The target is a bacterial GNAT family acetyltransferase.

Target sequence: MYRADGDTSTVLGAFDAERLVGTVMVGHDGHRGWVYYLAVDDRMRGTGLGQRMMAAAEDWLRANGVVKVQLMVRSGNDLVLGFYEHLGYEDANVQVRSKWLIQPTN

Starting nanobody, numbered sequentially along its chain: EVQLQESGGGLVQAGGSLRLSCAASGSSISGKAMGWYRQAPGKQREVVAVITPDGLTLYVDSVKGRFTISRDNAKNTVYLQMNSLKPEDTAVYYCNVLKELGGPPREWGKGTLVTVSS

Folding the sequences together gives this model.
């Protein structure tokens, strides 16, 4: 597994030979860990790759002194919720609110 | 919904360079992980480079050291600088958001053809 480093984040890639088959972006804010993106090639379904990528992200967070990791799932995506619940992720019972501090341009 | 238009492809001799552009419209790519993909004839579309919202990058080994992915969020654009091109790089190149687990279906642009002659 290969990575590119930032101060508080990293991106981990999984390769099947020369094919990039999985990507996870993970970081921390000095308090909590966060998984931002988990992408797994559809051809790798049923191989346990997603679980192994999450384990690698969690290991990276532990190595950085993080004791709790969080993530967000799009509303209505019960299949993805089931995936994370299988890995031990629980409903945090919060709602996310956001505000643009600099308006994005189109 | 985001619309993507790839450009900058063409015919180039082995060892040459090209710079691809991916102009996004209809929605901002700020905050999204983006990738360049390529599809050679008879093969599946494969990611070759990834860039995170914060500018971290990943490359497949076959292009590492030769290709550079970059982004300009103010222009809503992603780039791929391709140097030291080889005939094996011949493909139609596409850009898109990274496919998140359980994310919505992605729509693809027409791509831009890169042909590298020996």
């Amino acid at each position: 597994m290969y990575r590119a480093d930032g101060d508080t984040s990293t991106v981990l890639g999984a390769f099947d030979a020369e094919r990039l088959v999985g990507t996870v972006m993970v970081g921390h804010d000095g308090h909590r860990g966060w998984v931002y993106y988990l992408a797994v090639d559809d051809r790798m379904r049923g191989t346990g790759l997603g679980q192994r990528m999450m384990a690698a992200a969690e290991d990276w967070l532990r190595a950085n002194g993080v004791v709790k990791v969080q993530l967000m799932v799009r509303s209505g995506n019960d299949l993805v919720l089931g995936f994370y619940e299988h890995l031990g992720y629980e409903d945090a019972n919060v709602q996310v609110r956001s505000k643009w501090l600099i308006q994005p341009t189109n | 919904e985001v619309q993507l238009q790839e450009s900058g492809g063409g015919l180039v001799q082995a060892g040459g360079s090209l710079r691809l552009s991916c102009a996004a419209s209809g929605s901002s790519i700020s905050g999204k992980a983006m990738g360049w993909y390529r599809q050679a004839p008879g093969k599946q579309r494969e990611v070759v480079a990834v860039i995170t919202p914060d500018g971290l990058t990943l490359y497949v080994d076959s292009v590492k050291g030769r290709f550079t992915i970059s982004r300009d969020n103010a222009k809503n654009t992603v780039y791929l600088q391709m140097n030291s091109l080889k005939p094996e790089d011949t493909a139609v190149y596409y850009c898109n958001v990274l496919k998140e687990l359980g994310g919505p279906p992605r729509e693809w642009g027409k791509g831009t053809l890169v042909t590298v002659s020996s």

All structures and binding effects described here come from computation, not from experiment.

Problem: The starting nanobody is the first template, meaning the best design so far. What does G31E in its CDR1 do?

Solution: The candidate is predicted to bind better. Glycine makes no steady contact, whereas E31 packs against target W100 and forms a backbone hydrogen bond to target Y37. Binder S28 also gains contact with target P104, while binder P53 loses target M25. G31E is kept.

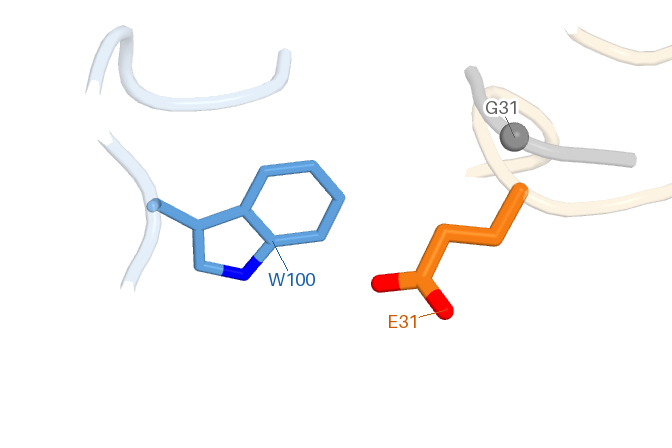
G31E beside target W100, with the old side chain gray, the new one orange and target residues blue. The close-ups each come from a single predicted structure, whose polar contacts are dashed; a bond that most other predictions lack is treated as absent in the text.

Problem: How does S30L in CDR1 fare?

Solution: Predicted binding is about the same. Serine grazes target W100 and P104, and leucine packs on W100, but the closer contact brings no evident benefit. The template stands.

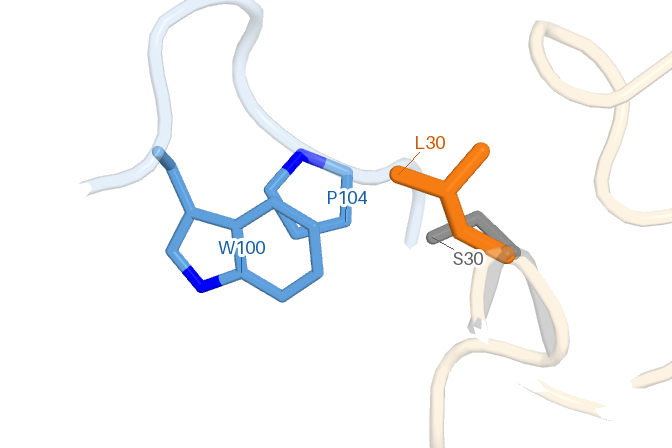
S30L with target W100 and P104.

Problem: What follows from L58G in CDR2?

Solution: It is predicted to weaken binding sharply. L58 rests against target Y2 and V11, and with glycine there is no reliable bound arrangement. Removing the side chain probably costs a hydrophobic anchor, so L58 stays.

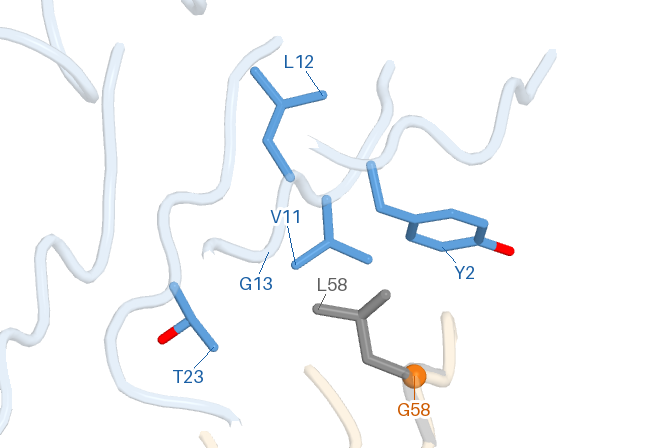
L58G overlaid on the template's pose, near target Y2, V11 and T23.

Problem: What does E31I do in CDR1?

Solution: This candidate is predicted to bind far worse and cannot be placed with confidence. Glutamate supplies packing on target W100 and a backbone hydrogen bond to target Y37. Since glycine is also tolerated, isoleucine's branching close to the backbone may be the difficulty. E31 stays.

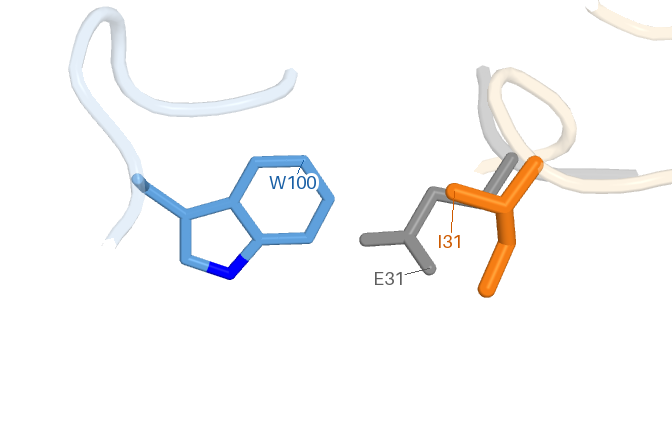
E31I beside target W100.

Problem: How does D54N in CDR2 compare?

Solution: The replacement is predicted to strengthen binding. Both residues pack on target M25, but asparagine adds a hydrogen bond to target S9. A neutral amide, which can donate as well as accept hydrogen bonds, probably suits this partly nonpolar spot better than a carboxylate. N54 joins the template.

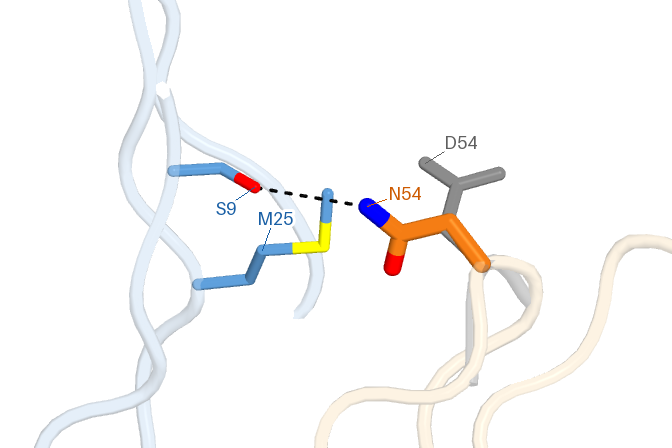
D54N with target S9 and M25.

Problem: What happens with L58A in CDR2?

Solution: The candidate is predicted to bind much worse. In this template L58 contacts target V11 and L20, while the alanine version has no dependable placement. Together with the glycine result, this suggests that these strand residues need a sizeable side chain over them. Leucine remains.

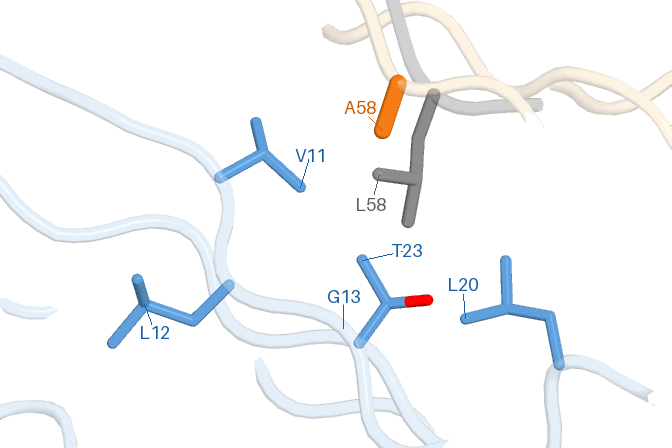
L58A near target V11, L20 and T23.

Problem: What is the effect of P105E in CDR3?

Solution: Predicted binding hardly changes. Neither proline nor glutamate touches the target consistently, which may explain the indifference. The template is unchanged.

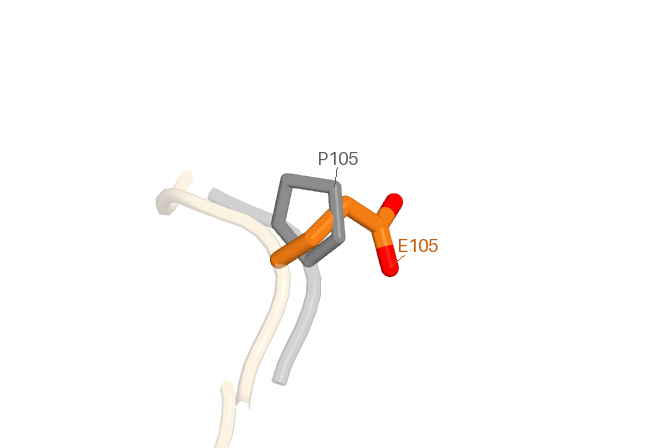
P105E, with no target residue close enough to draw.

Problem: How does K99R in CDR3 fare?

Solution: The candidate is predicted to bind about as well as the template. Either positive side chain forms a salt bridge with target D42 and lies near the like charge of target R45. The balance appears unaltered, and K99 stays.

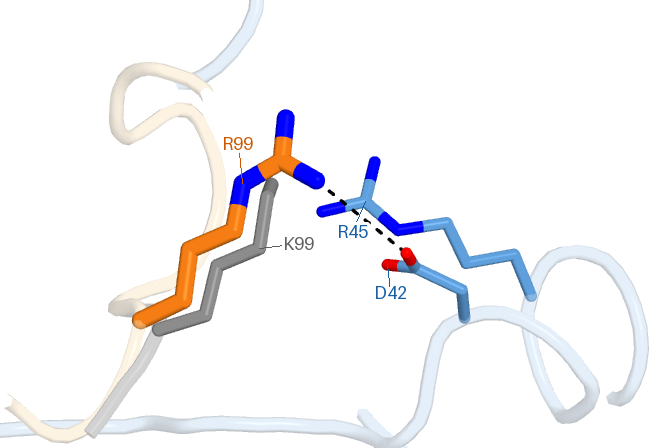
K99R with target D42 and R45.

Problem: What does V50K do in CDR2?

Solution: It is predicted to weaken binding greatly, leaving no trustworthy bound arrangement. Valine only brushes target L20 and T23. Lysine would probably bury a charge there with no partner to offset it. The candidate is dropped.

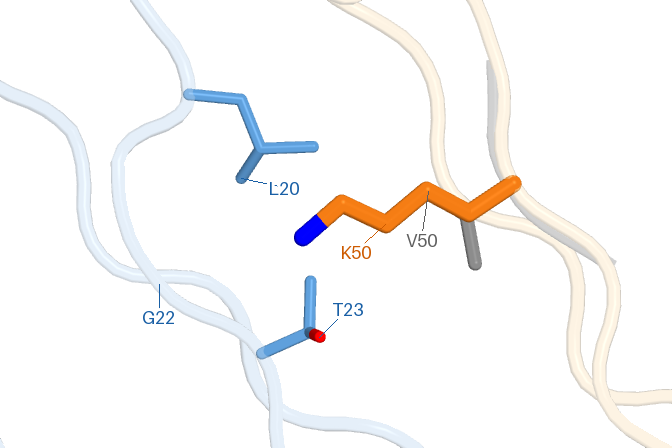
V50K overlaid on the template's pose, near target L20, G22 and T23.

Problem: What follows from K99H in CDR3?

Solution: Predicted binding stays roughly level. Lysine's salt bridge to target D42 gives way to light contact with target L38, A39, V40 and D42, and binder E31 loses its backbone hydrogen bond. Histidine also avoids the like-charge pairing with target R45, which may compensate. The template stands.

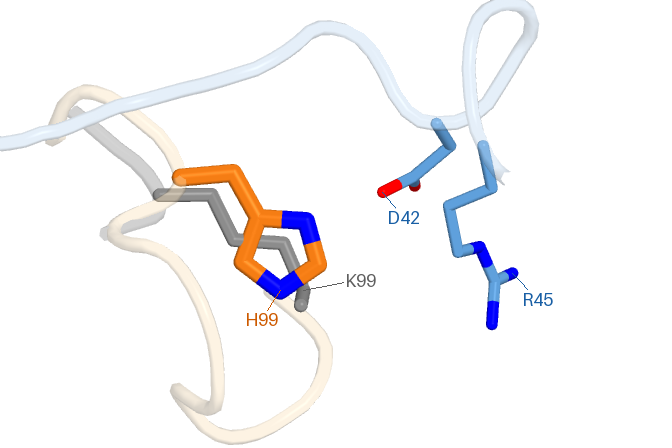
K99H with target D42 and R45.

Problem: How does A33V in CDR1 compare?

Solution: This candidate is predicted to bind better. Alanine and valine both pack on target Y37, so the partner is unchanged, but valine's extra methyl groups probably fit the aromatic ring more snugly. V33 is carried forward.

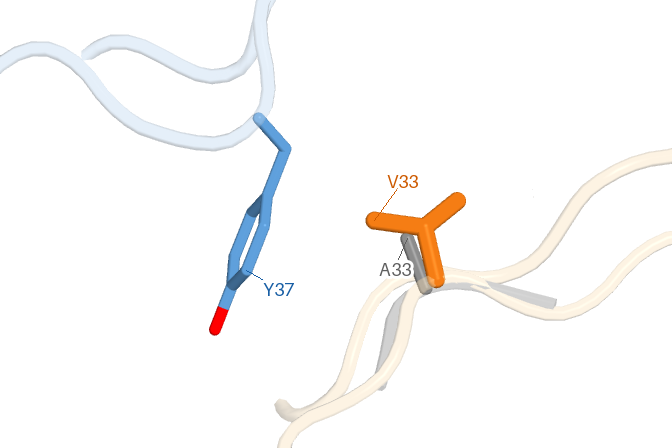
A33V beside target Y37.

Problem: What does K32G+L58F+L101S+G102R, spanning all three CDRs, do?

Solution: The combination is predicted to bind far worse, with no convincing placement. In the template, K32 sits near the like charge of target R74, and L58 packs on target R3 and V11. Binder L101 packs on target L38 and F83 and pairs its backbone with that of L38, while binder G102 makes a backbone hydrogen bond to target N77. Losing L101's hydrophobic contacts is one plausible cause, but no single replacement can be blamed. None is kept.

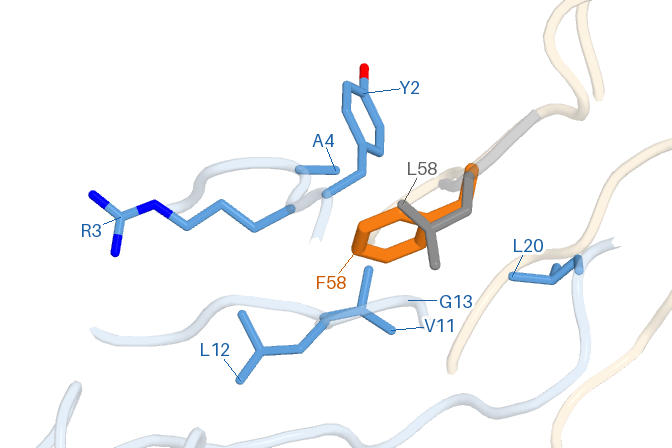
L58F from this candidate, overlaid on the template's pose near target R3, V11 and L20.

Problem: What happens with K99L in CDR3?

Solution: It is predicted to weaken binding. In this template lysine only skims target A39 and D42. Leucine does likewise, also brushing target V40, but binder L101 loses its packing on target L38. Since lysine, arginine and histidine fare alike, a polar side chain may be preferable beside D42. K99 remains.

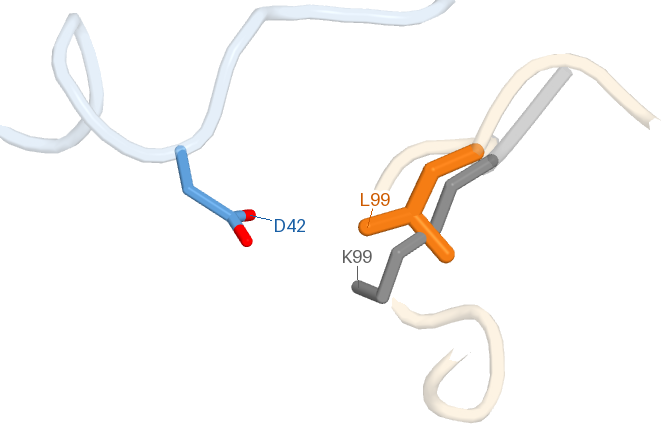
K99L beside target D42.

Problem: How does V50L+T52M+K99R+P105E, in CDR2 and CDR3, fare?

Solution: The candidate is predicted to bind better. L50 packs on target L20 and T23, which valine only grazes, and M52 keeps threonine's contacts with target V11 and M25. R99 turns a light touch into a salt bridge with target D42, although the previously uninvolved position 105 now puts a like charge near D42. Binder L58 gains target L20, and binder N76 loses target T105.

K99R and P105E each make little difference alone on an earlier template. That points to fuller hydrophobic packing in CDR2, though neither replacement there is tested by itself. All four enter the template.

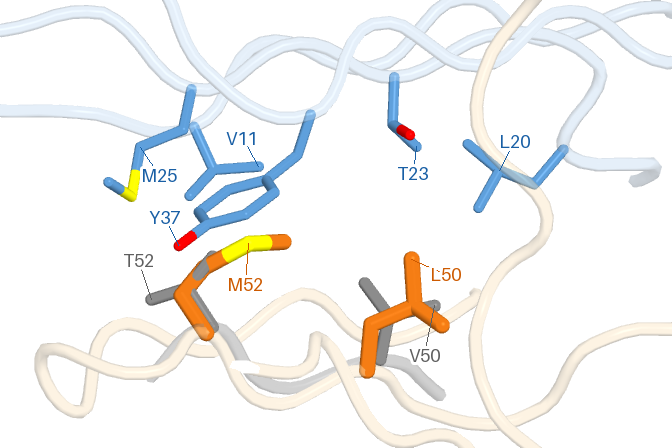
T52M and V50L with target V11, L20, T23, M25 and Y37.

Problem: What is the effect of V33L in CDR1?

Solution: The replacement is predicted to weaken binding severely. Valine sits against target Y37, whereas the leucine candidate finds no reliable placement. A space that accepts alanine and valine is probably too tight for the longer side chain. V33 stays.

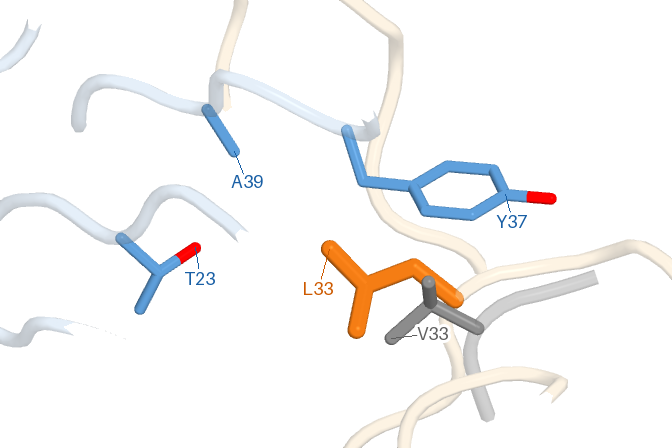
V33L near target T23, Y37 and A39.

Problem: What does V33G do in CDR1?

Solution: This candidate is predicted to bind much worse. Valine's packing on target Y37 disappears, and glycine makes no lasting contact. The position seems to need a small side chain, with valine the best fit tried, so the template stands.

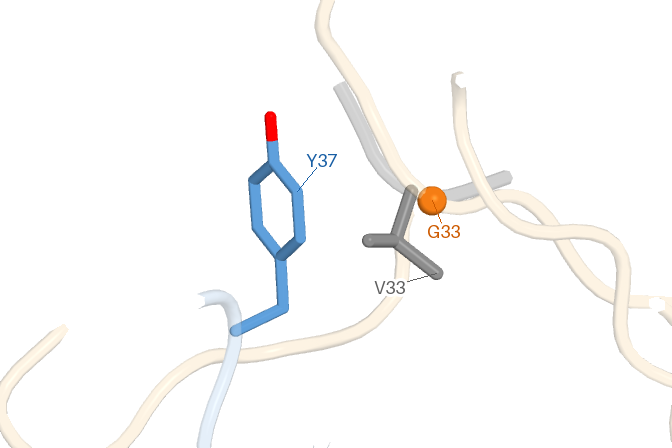
V33G beside target Y37.

Problem: How does M52L in CDR2 compare?

Solution: It is predicted to bind worse. Both residues pack on target V11 and M25, and binder L101 even gains contact with target V80, so the contacts do not explain the decline. Methionine's flexible, unbranched chain may simply fit better. M52 is retained.

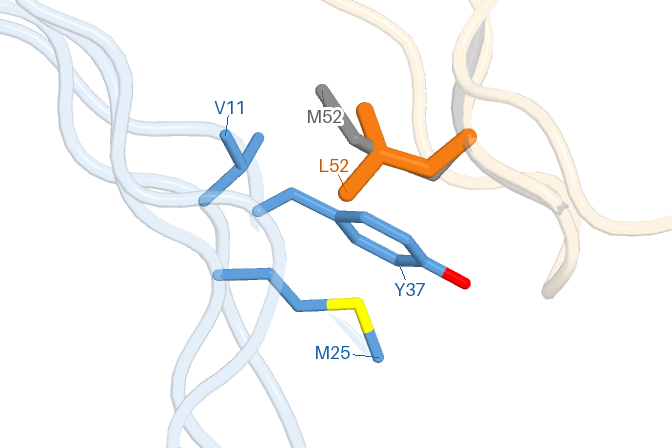
M52L with target V11, M25 and Y37.

The best design overall carries G31E+A33V+V50L+T52M+D54N+K99R+P105E. It is predicted to bind far better than the starting nanobody, with moderate confidence in the modelled interface.

Final sequence: EVQLQESGGGLVQAGGSLRLSCAASGSSISEKVMGWYRQAPGKQREVVALIMPNGLTLYVDSVKGRFTISRDNAKNTVYLQMNSLKPEDTAVYYCNVLRELGGPEREWGKGTLVTVSS

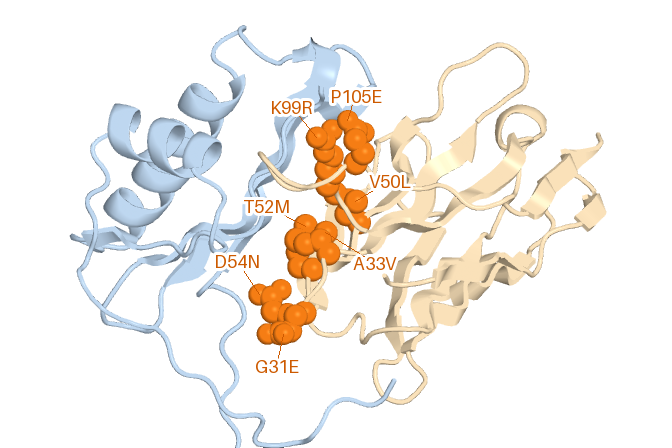
The final complex, with the target pale blue, the binder pale orange and side chains that differ from the start as orange spheres.

The predictions favor a binder that covers the target's strand residues V11, L20, T23 and M25 with hydrophobic side chains. Binder L50, M52 and L58 do this, supported by V47 and L56. At the edge of this patch, neutral N54 is preferred to aspartate and hydrogen-bonds to target S9.

Against the target's loops, the predictions favor valine at binder position 33 on target Y37, and glutamate at binder position 31 on target W100. In CDR3, L101 packs on target L38 and F83 in the best design, though its contribution is never isolated. Binder position 99, near target D42, accepts lysine, arginine or histidine, while the replacements at binder positions 30 and 105 matter little alone.

The binder choices that the predictions disfavor are isoleucine at 31, glycine or leucine at 33, lysine at 50, glycine or alanine at 58 and, less severely, leucine at 52 or 99.